# Side-chain requirements of a nanobody against a bacterial anti-sigma factor antagonist

Target, a bacterial anti-sigma factor antagonist: MLFASLVQKVMNPNPMKVHVDKDTVVVTGVTELVAANSFAFRDQVRATMSDSQRHIEIDLSGIHFIDSSGLGALIGLHKTTRGRNGLVRLLNPTPQVEQILQLTRTSRLFEVVKRAATSLPPA

Starting nanobody (VHH): QVQLQESGGGLVQAGGSLRLTCALSERILDDYDVGWFRQPPGKEREFVASLGVRTGRTHYTDSVKGRFTISRDNAENTLYLQMNSLKTEDTAVYYCAAGVEGLFYSEDFILYWGQGTQVTVSS

The two are predicted to dock like this:
Amino acid sequence: MLFASLVQKVMNPNPMKVHVDKDTVVVTGVTELVAANSFAFRDQVRATMSDSQRHIEIDLSGIHFIDSSGLGALIGLHKTTRGRNGLVRLLNPTPQVEQILQLTRTSRLFEVVKRAATSLPPA
Amino acid sequence: QVQLQESGGGLVQAGGSLRLTCALSERILDDYDVGWFRQPPGKEREFVASLGVRTGRTHYTDSVKGRFTISRDNAENTLYLQMNSLKTEDTAVYYCAAGVEGLFYSEDFILYWGQGTQVTVSS
């Protein structure tokens, strides 16, 4: 039990990174958006936003499941950006996450962008 | 633009009736669950009733079941709340709202709010 816990910790460090690029908060390394982490995720992103940031960009390529709490966190960030006349950009959602956004009719709240991760870089 | 505008509030004696009306834009009627929240004096805003966009199913908080009826008129793009057998504890600001289908019971999933209309029930 302790060995498996230590192995998981080493193989899965806390990988989420949040940084600022001009007027945009950029989030990478997110591996889940579920009840266990959605509050902390939203709080960390909002804590990174100063008065200079109005957009949020989130790389979703590593997320294969999102529950209602995760969806609620994304909606909350959308509300934050709309109050600042900005938007939330979702990069490369997996097919599973994209289906959730479509079924809940929430994809229209976000700018969804698909880029090839292993082929040609965007122009 | 998304617009929700409530009307029909006012002062009424306990045991009386009121009908609240919410003018909705066409886009809300096509995409989202709609319904009503209320904020009693000095308390947090709470769910009252919802109407499913695709299912047409209604849900009510327990304290209003059998007394309140939610309905809509597609030709007039309006949502109604018929409030019968009013009690003093029904005194609140009532808000029309639109939210994620199937998740209307929580403010976390409400995307659009009206301005609110005061209902005061006197004894």

Residues are numbered sequentially along each chain, not by an antibody convention. All structures described here were computed models, and the binding outcomes drawn from them were predictions, not measurements.

The site was largely helical. It combined a nonpolar surface, formed by target L71, G72, I75 and L109 with S68, T104 and T106 alongside, with the basic residues K79, R82, R105 and R108. The starting nanobody laid its CDR3 loop over the nonpolar surface, while CDR1 faced R108 and CDR2 approached R105. Each variant made one replacement in the best design so far and was compared with that design.

## CDR3 and the neighbouring CDR2

V100T altered a CDR3 valine that rested against target T104 and T106. The replacement was predicted to be harmful, and the model no longer placed the binder with confidence. Threonine has nearly the shape of valine but carries a hydroxyl in place of a methyl group, so the likely cost was a polar group in a spot that favored a nonpolar one.

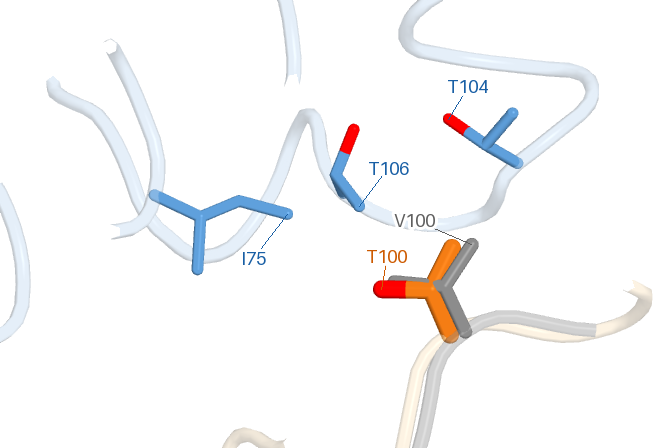
V100T, with the old side chain in gray, the new one in orange, and target I75, T104 and T106 in blue. Each close-up shows one of several predicted models, with close polar atoms joined by dashes; the description keeps to bonds found in a majority of the models.

I110G removed the side chain of a CDR3 residue whose backbone was hydrogen-bonded to target K79. It was predicted to be very harmful, and no reliable binding arrangement emerged. Glycine can form the same backbone bond, so the contact alone did not explain the loss. The branched isoleucine may have restrained the loop in a way that flexible glycine could not.

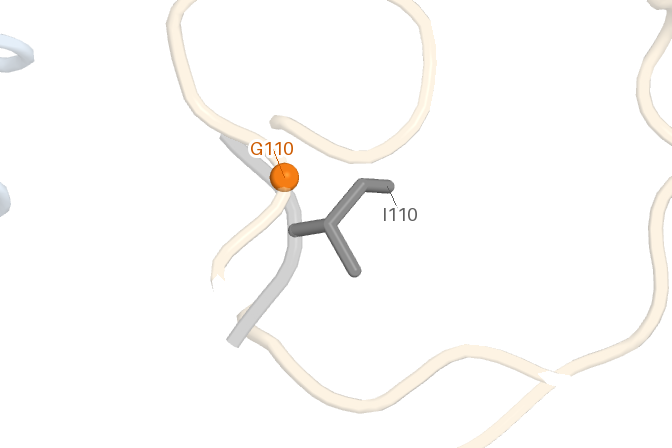
Close-up of I110G, with no target residue near enough to be drawn.

In CDR2, R54L replaced an arginine that lay close to the like charge of target R105. The prediction was that this would be harmful. L54 lay against R105, while binder D31 gained close contact with target R108 and binder Y112 with target R82. These gains did not account for the result, which suggested that the arginine contributed something that outweighed any repulsion.

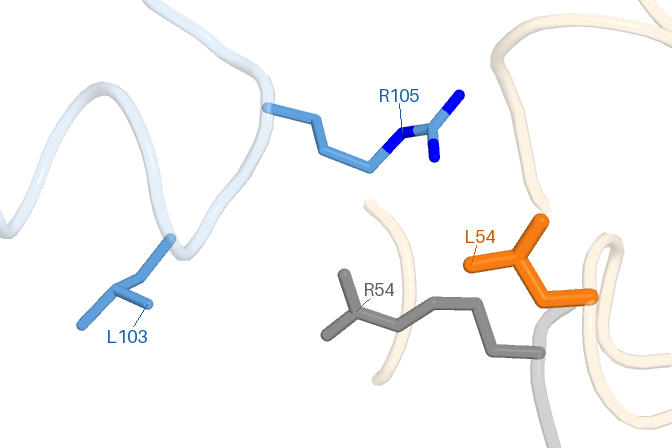
R54L beside target L103 and R105.

V100F put an aromatic ring in place of the valine touching target T104 and T106. It was predicted to be strongly harmful and left the binder's position uncertain. Phenylalanine is nonpolar but much larger, and probably did not fit. Together with V100T, this pointed to a need for both small size and nonpolar character.

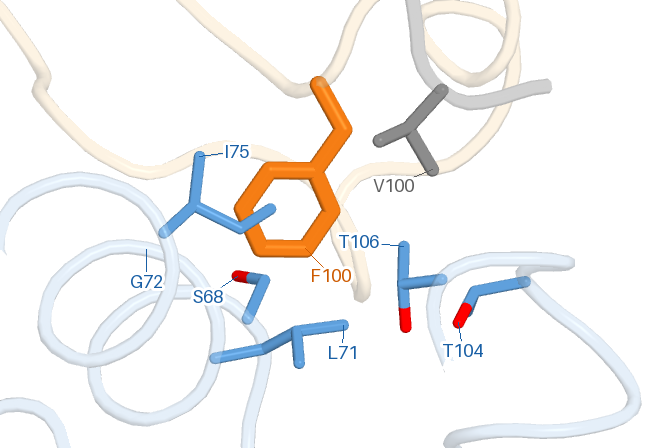
V100F among target S68, L71, G72, I75, T104 and T106.

L111Y changed the CDR3 leucine that nestled against target I75 and L109. This too was predicted to be very harmful, with no dependable model of the complex. A rigid ring tipped with a hydroxyl was presumably a poor match for those aliphatic neighbours. The starting design remained the best design so far.

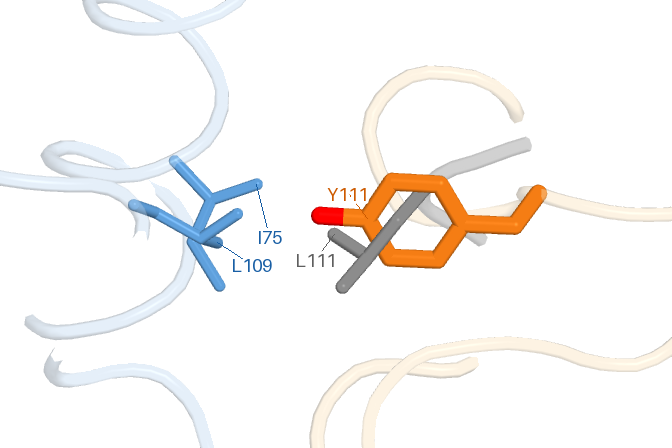
L111Y with target I75 and L109.

## CDR1 and target R108

Y32L replaced a CDR1 tyrosine that formed a hydrogen bond with target R108. The replacement was predicted to be helpful, and this variant became the best design so far. L32 made no persistent contact with the target. Elsewhere, binder E101 gained a salt bridge to target R105, and binder V100 lost contact with T104. The benefit therefore seemed indirect: the smaller side chain may have let the loops settle so that E101 could reach its partner.

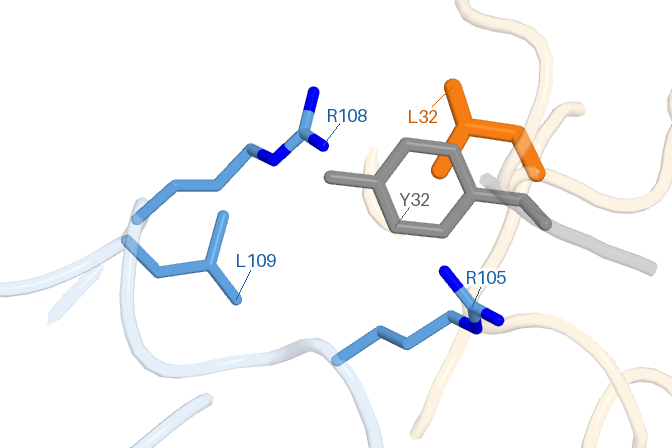
Y32L near target R105, R108 and L109.

On this Y32L background, L29F enlarged a CDR1 residue that leaned against target R108. It was predicted to be harmless, with no clear gain, and was not carried forward. F29 kept the same contact, probably because the long arginine side chain could lie against either a leucine or a ring.

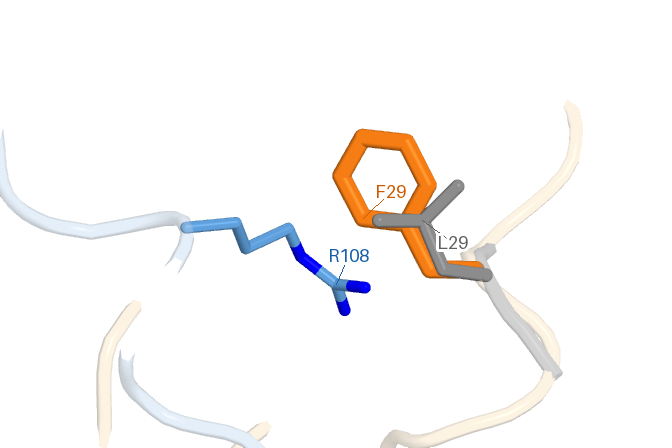
L29F next to target R108.

## The helical face and its basic rim

F109Y added a hydroxyl to the CDR3 phenylalanine that covered target S68, L71, G72 and I75. That small addition was predicted to be severely harmful, and the binder could not be confidently positioned. A glycine such as G72 lets a ring lie close to the helix backbone, and such a snug, mostly nonpolar seat may have offered the hydroxyl neither room nor a bonding partner.

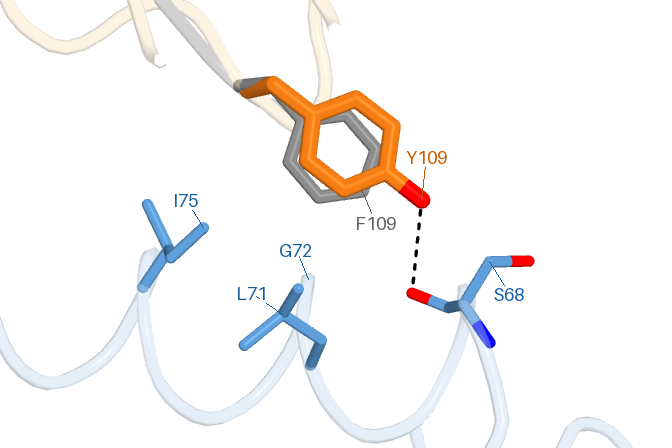
F109Y against target S68, L71, G72 and I75.

R54K kept the positive charge of the CDR2 arginine near target R105 but changed the group that carried it. The variant was predicted to be harmful. K54 still sat near R105, and the backbone hydrogen bond between binder E107 and target K79 was lost. Since both leucine and lysine fell short, charge alone was not the explanation. Arginine's flat guanidinium group, which can stack with another arginine, may have been what mattered.

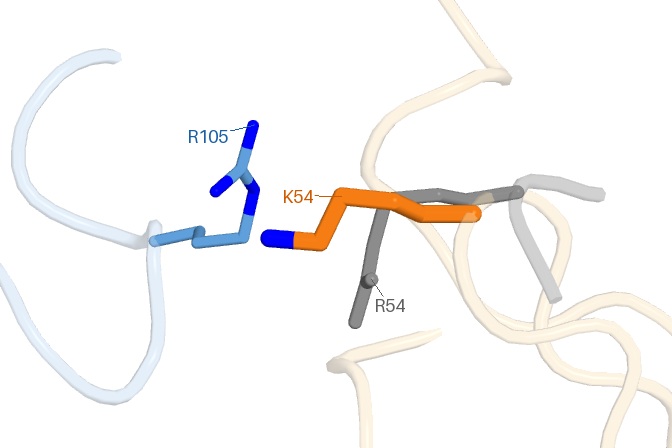
R54K facing target R105.

L111F concerned a leucine that now touched target L109 and made a backbone hydrogen bond to target R82. The replacement was predicted to be very harmful and gave no trustworthy placement of the binder. Phenylalanine lacks tyrosine's hydroxyl, so the shared bulk and shape of the ring were the likelier problem in both variants.

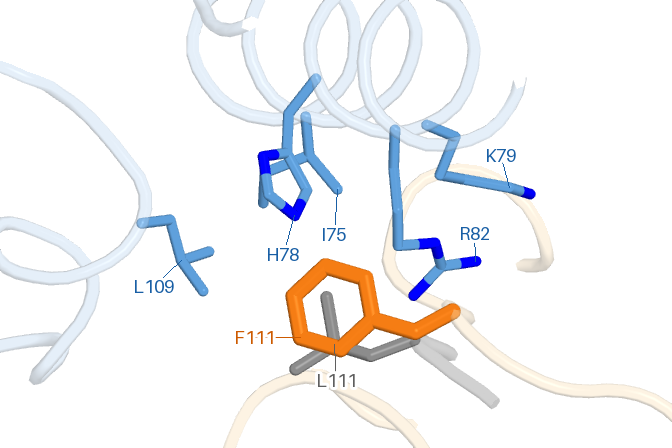
L111F surrounded by target I75, H78, K79, R82 and L109.

Y112L exchanged the adjacent CDR3 tyrosine, which lay against target R82, for an aliphatic residue. The predicted effect was strongly harmful, and the modelled complex became unreliable. An aromatic ring can offer an arginine a broad face and a cation–π interaction, which leucine cannot, and this may have been the missing contribution.

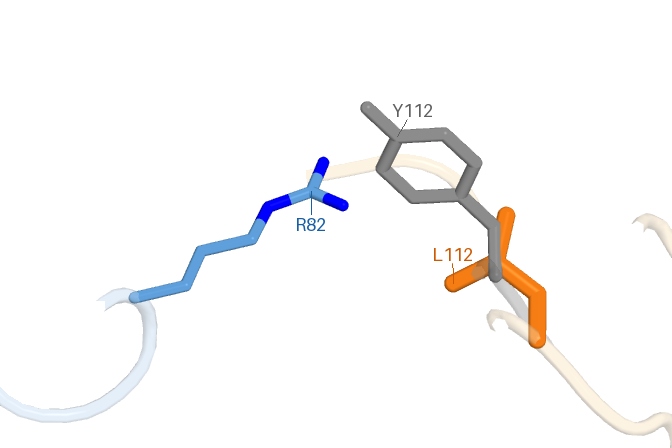
Y112L beside target R82.

L111R placed a long, charged side chain at the leucine that contacted target L109 and, through its backbone, R82. It was likewise predicted to be very harmful, with no convincing binding arrangement. A positive charge near target K79 and R82 was probably unwelcome. All the residues tried here were also larger than leucine, consistent with a confined nonpolar space.

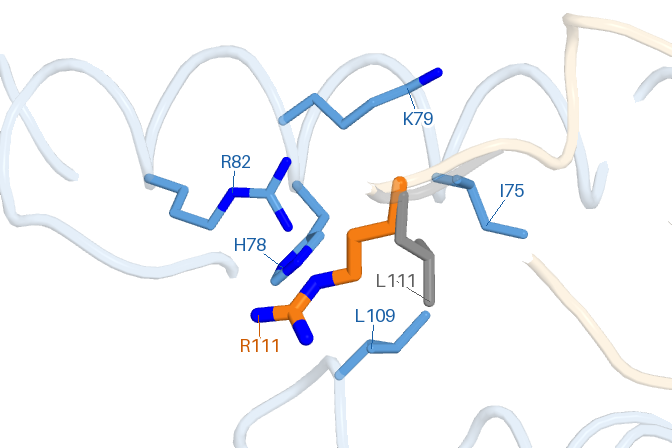
L111R laid onto the earlier design's pose, with target I75, H78, K79, R82 and L109.

## Loop residues around target K79, T104 and R108

D31P replaced the CDR1 aspartate that formed a salt bridge with target R108 and also touched R105. It was predicted to be harmful. P31 retained the contact with R105, and binder D30 took over the salt bridge, but binder E107 lost its backbone hydrogen bond to target K79. The substitute charge pair apparently did not compensate, and proline's rigid backbone may also have disturbed the loop.

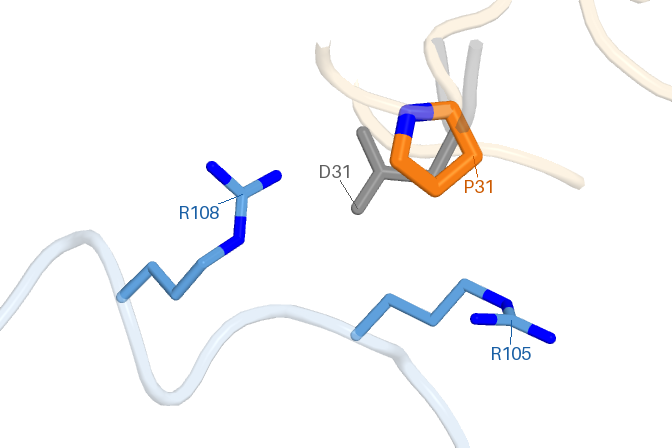
D31P with target R105 and R108.

D108H changed a CDR3 aspartate that only grazed target G72, I75 and K79. The replacement was predicted to be severely harmful, leaving the binder without a well-defined position. Such light contacts did not explain so large an effect. The aspartate may have supported the loop's shape or complemented the site's positive charge.

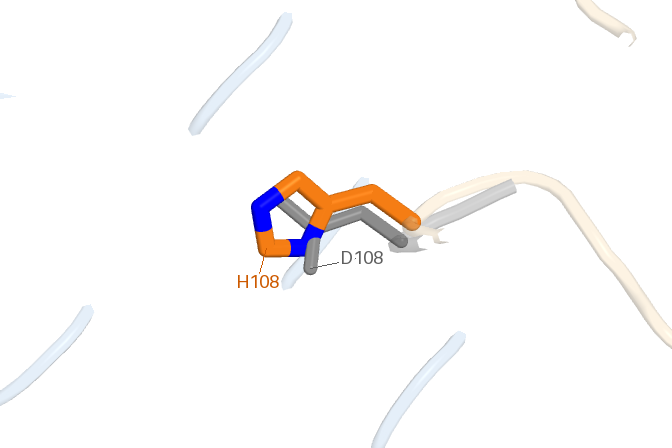
Close-up of D108H, with no target residue within drawing range.

L103F enlarged a leucine in the binder's CDR3 that had no lasting contact with the target. This replacement was predicted to be helpful and was retained alongside Y32L. F103 reached target T104, and binder D108 gained a backbone hydrogen bond to target K79. The ring probably filled space that leucine had left open, and may have steadied the rest of the loop.

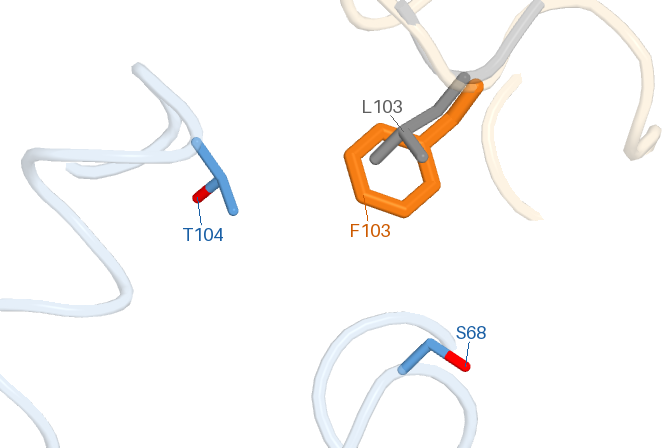
Binder L103F near target S68 and T104.

## What the target asked of a binder

The best design overall carried Y32L and L103F. It was predicted to bind far better than the starting nanobody, although its modelled interface was only moderately confident.

Final design: QVQLQESGGGLVQAGGSLRLTCALSERILDDLDVGWFRQPPGKEREFVASLGVRTGRTHYTDSVKGRFTISRDNAENTLYLQMNSLKTEDTAVYYCAAGVEGFFYSEDFILYWGQGTQVTVSS

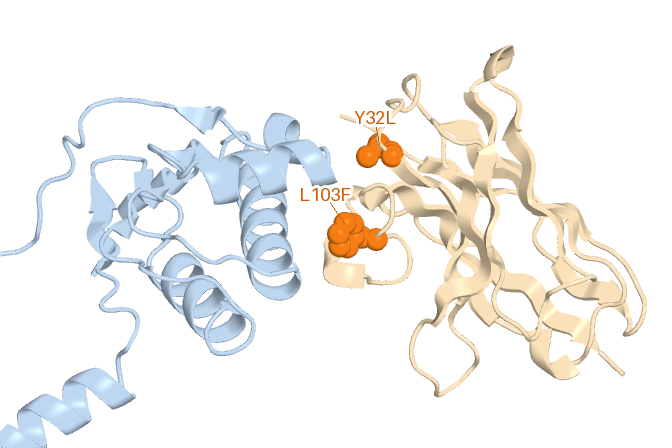
The final complex, with the target in pale blue, the binder in pale orange, and the side chains that differ from the start as orange spheres.

The predictions favored a closely fitted, nonpolar CDR3 core: a small valine at binder position 100 against target T106, phenylalanine at 109 over L71, G72 and I75, and leucine at 111 against L109. Around it, they favored aromatic rings at binder 103 and 112, meeting target T104 and R82 respectively. Isoleucine at 110 and aspartate at 108 were worth preserving, even though both engaged K79 through their backbones.

At the basic rim, the preferred design paired binder D31 with target R108 and binder E101 with R105. Arginine remained the best residue tried at binder 54 despite the nearby like charge, leucine was preferred to tyrosine at 32, and position 29 accepted either leucine or phenylalanine.

The predictions argued against hydroxyls at 100 and 109, larger side chains at 100 and 111, and loss of the ring at 112. They also disfavored glycine at 110, proline at 31 and histidine at 108. Added bulk was favored only at binder 103, where the original side chain had made no steady contact with the target.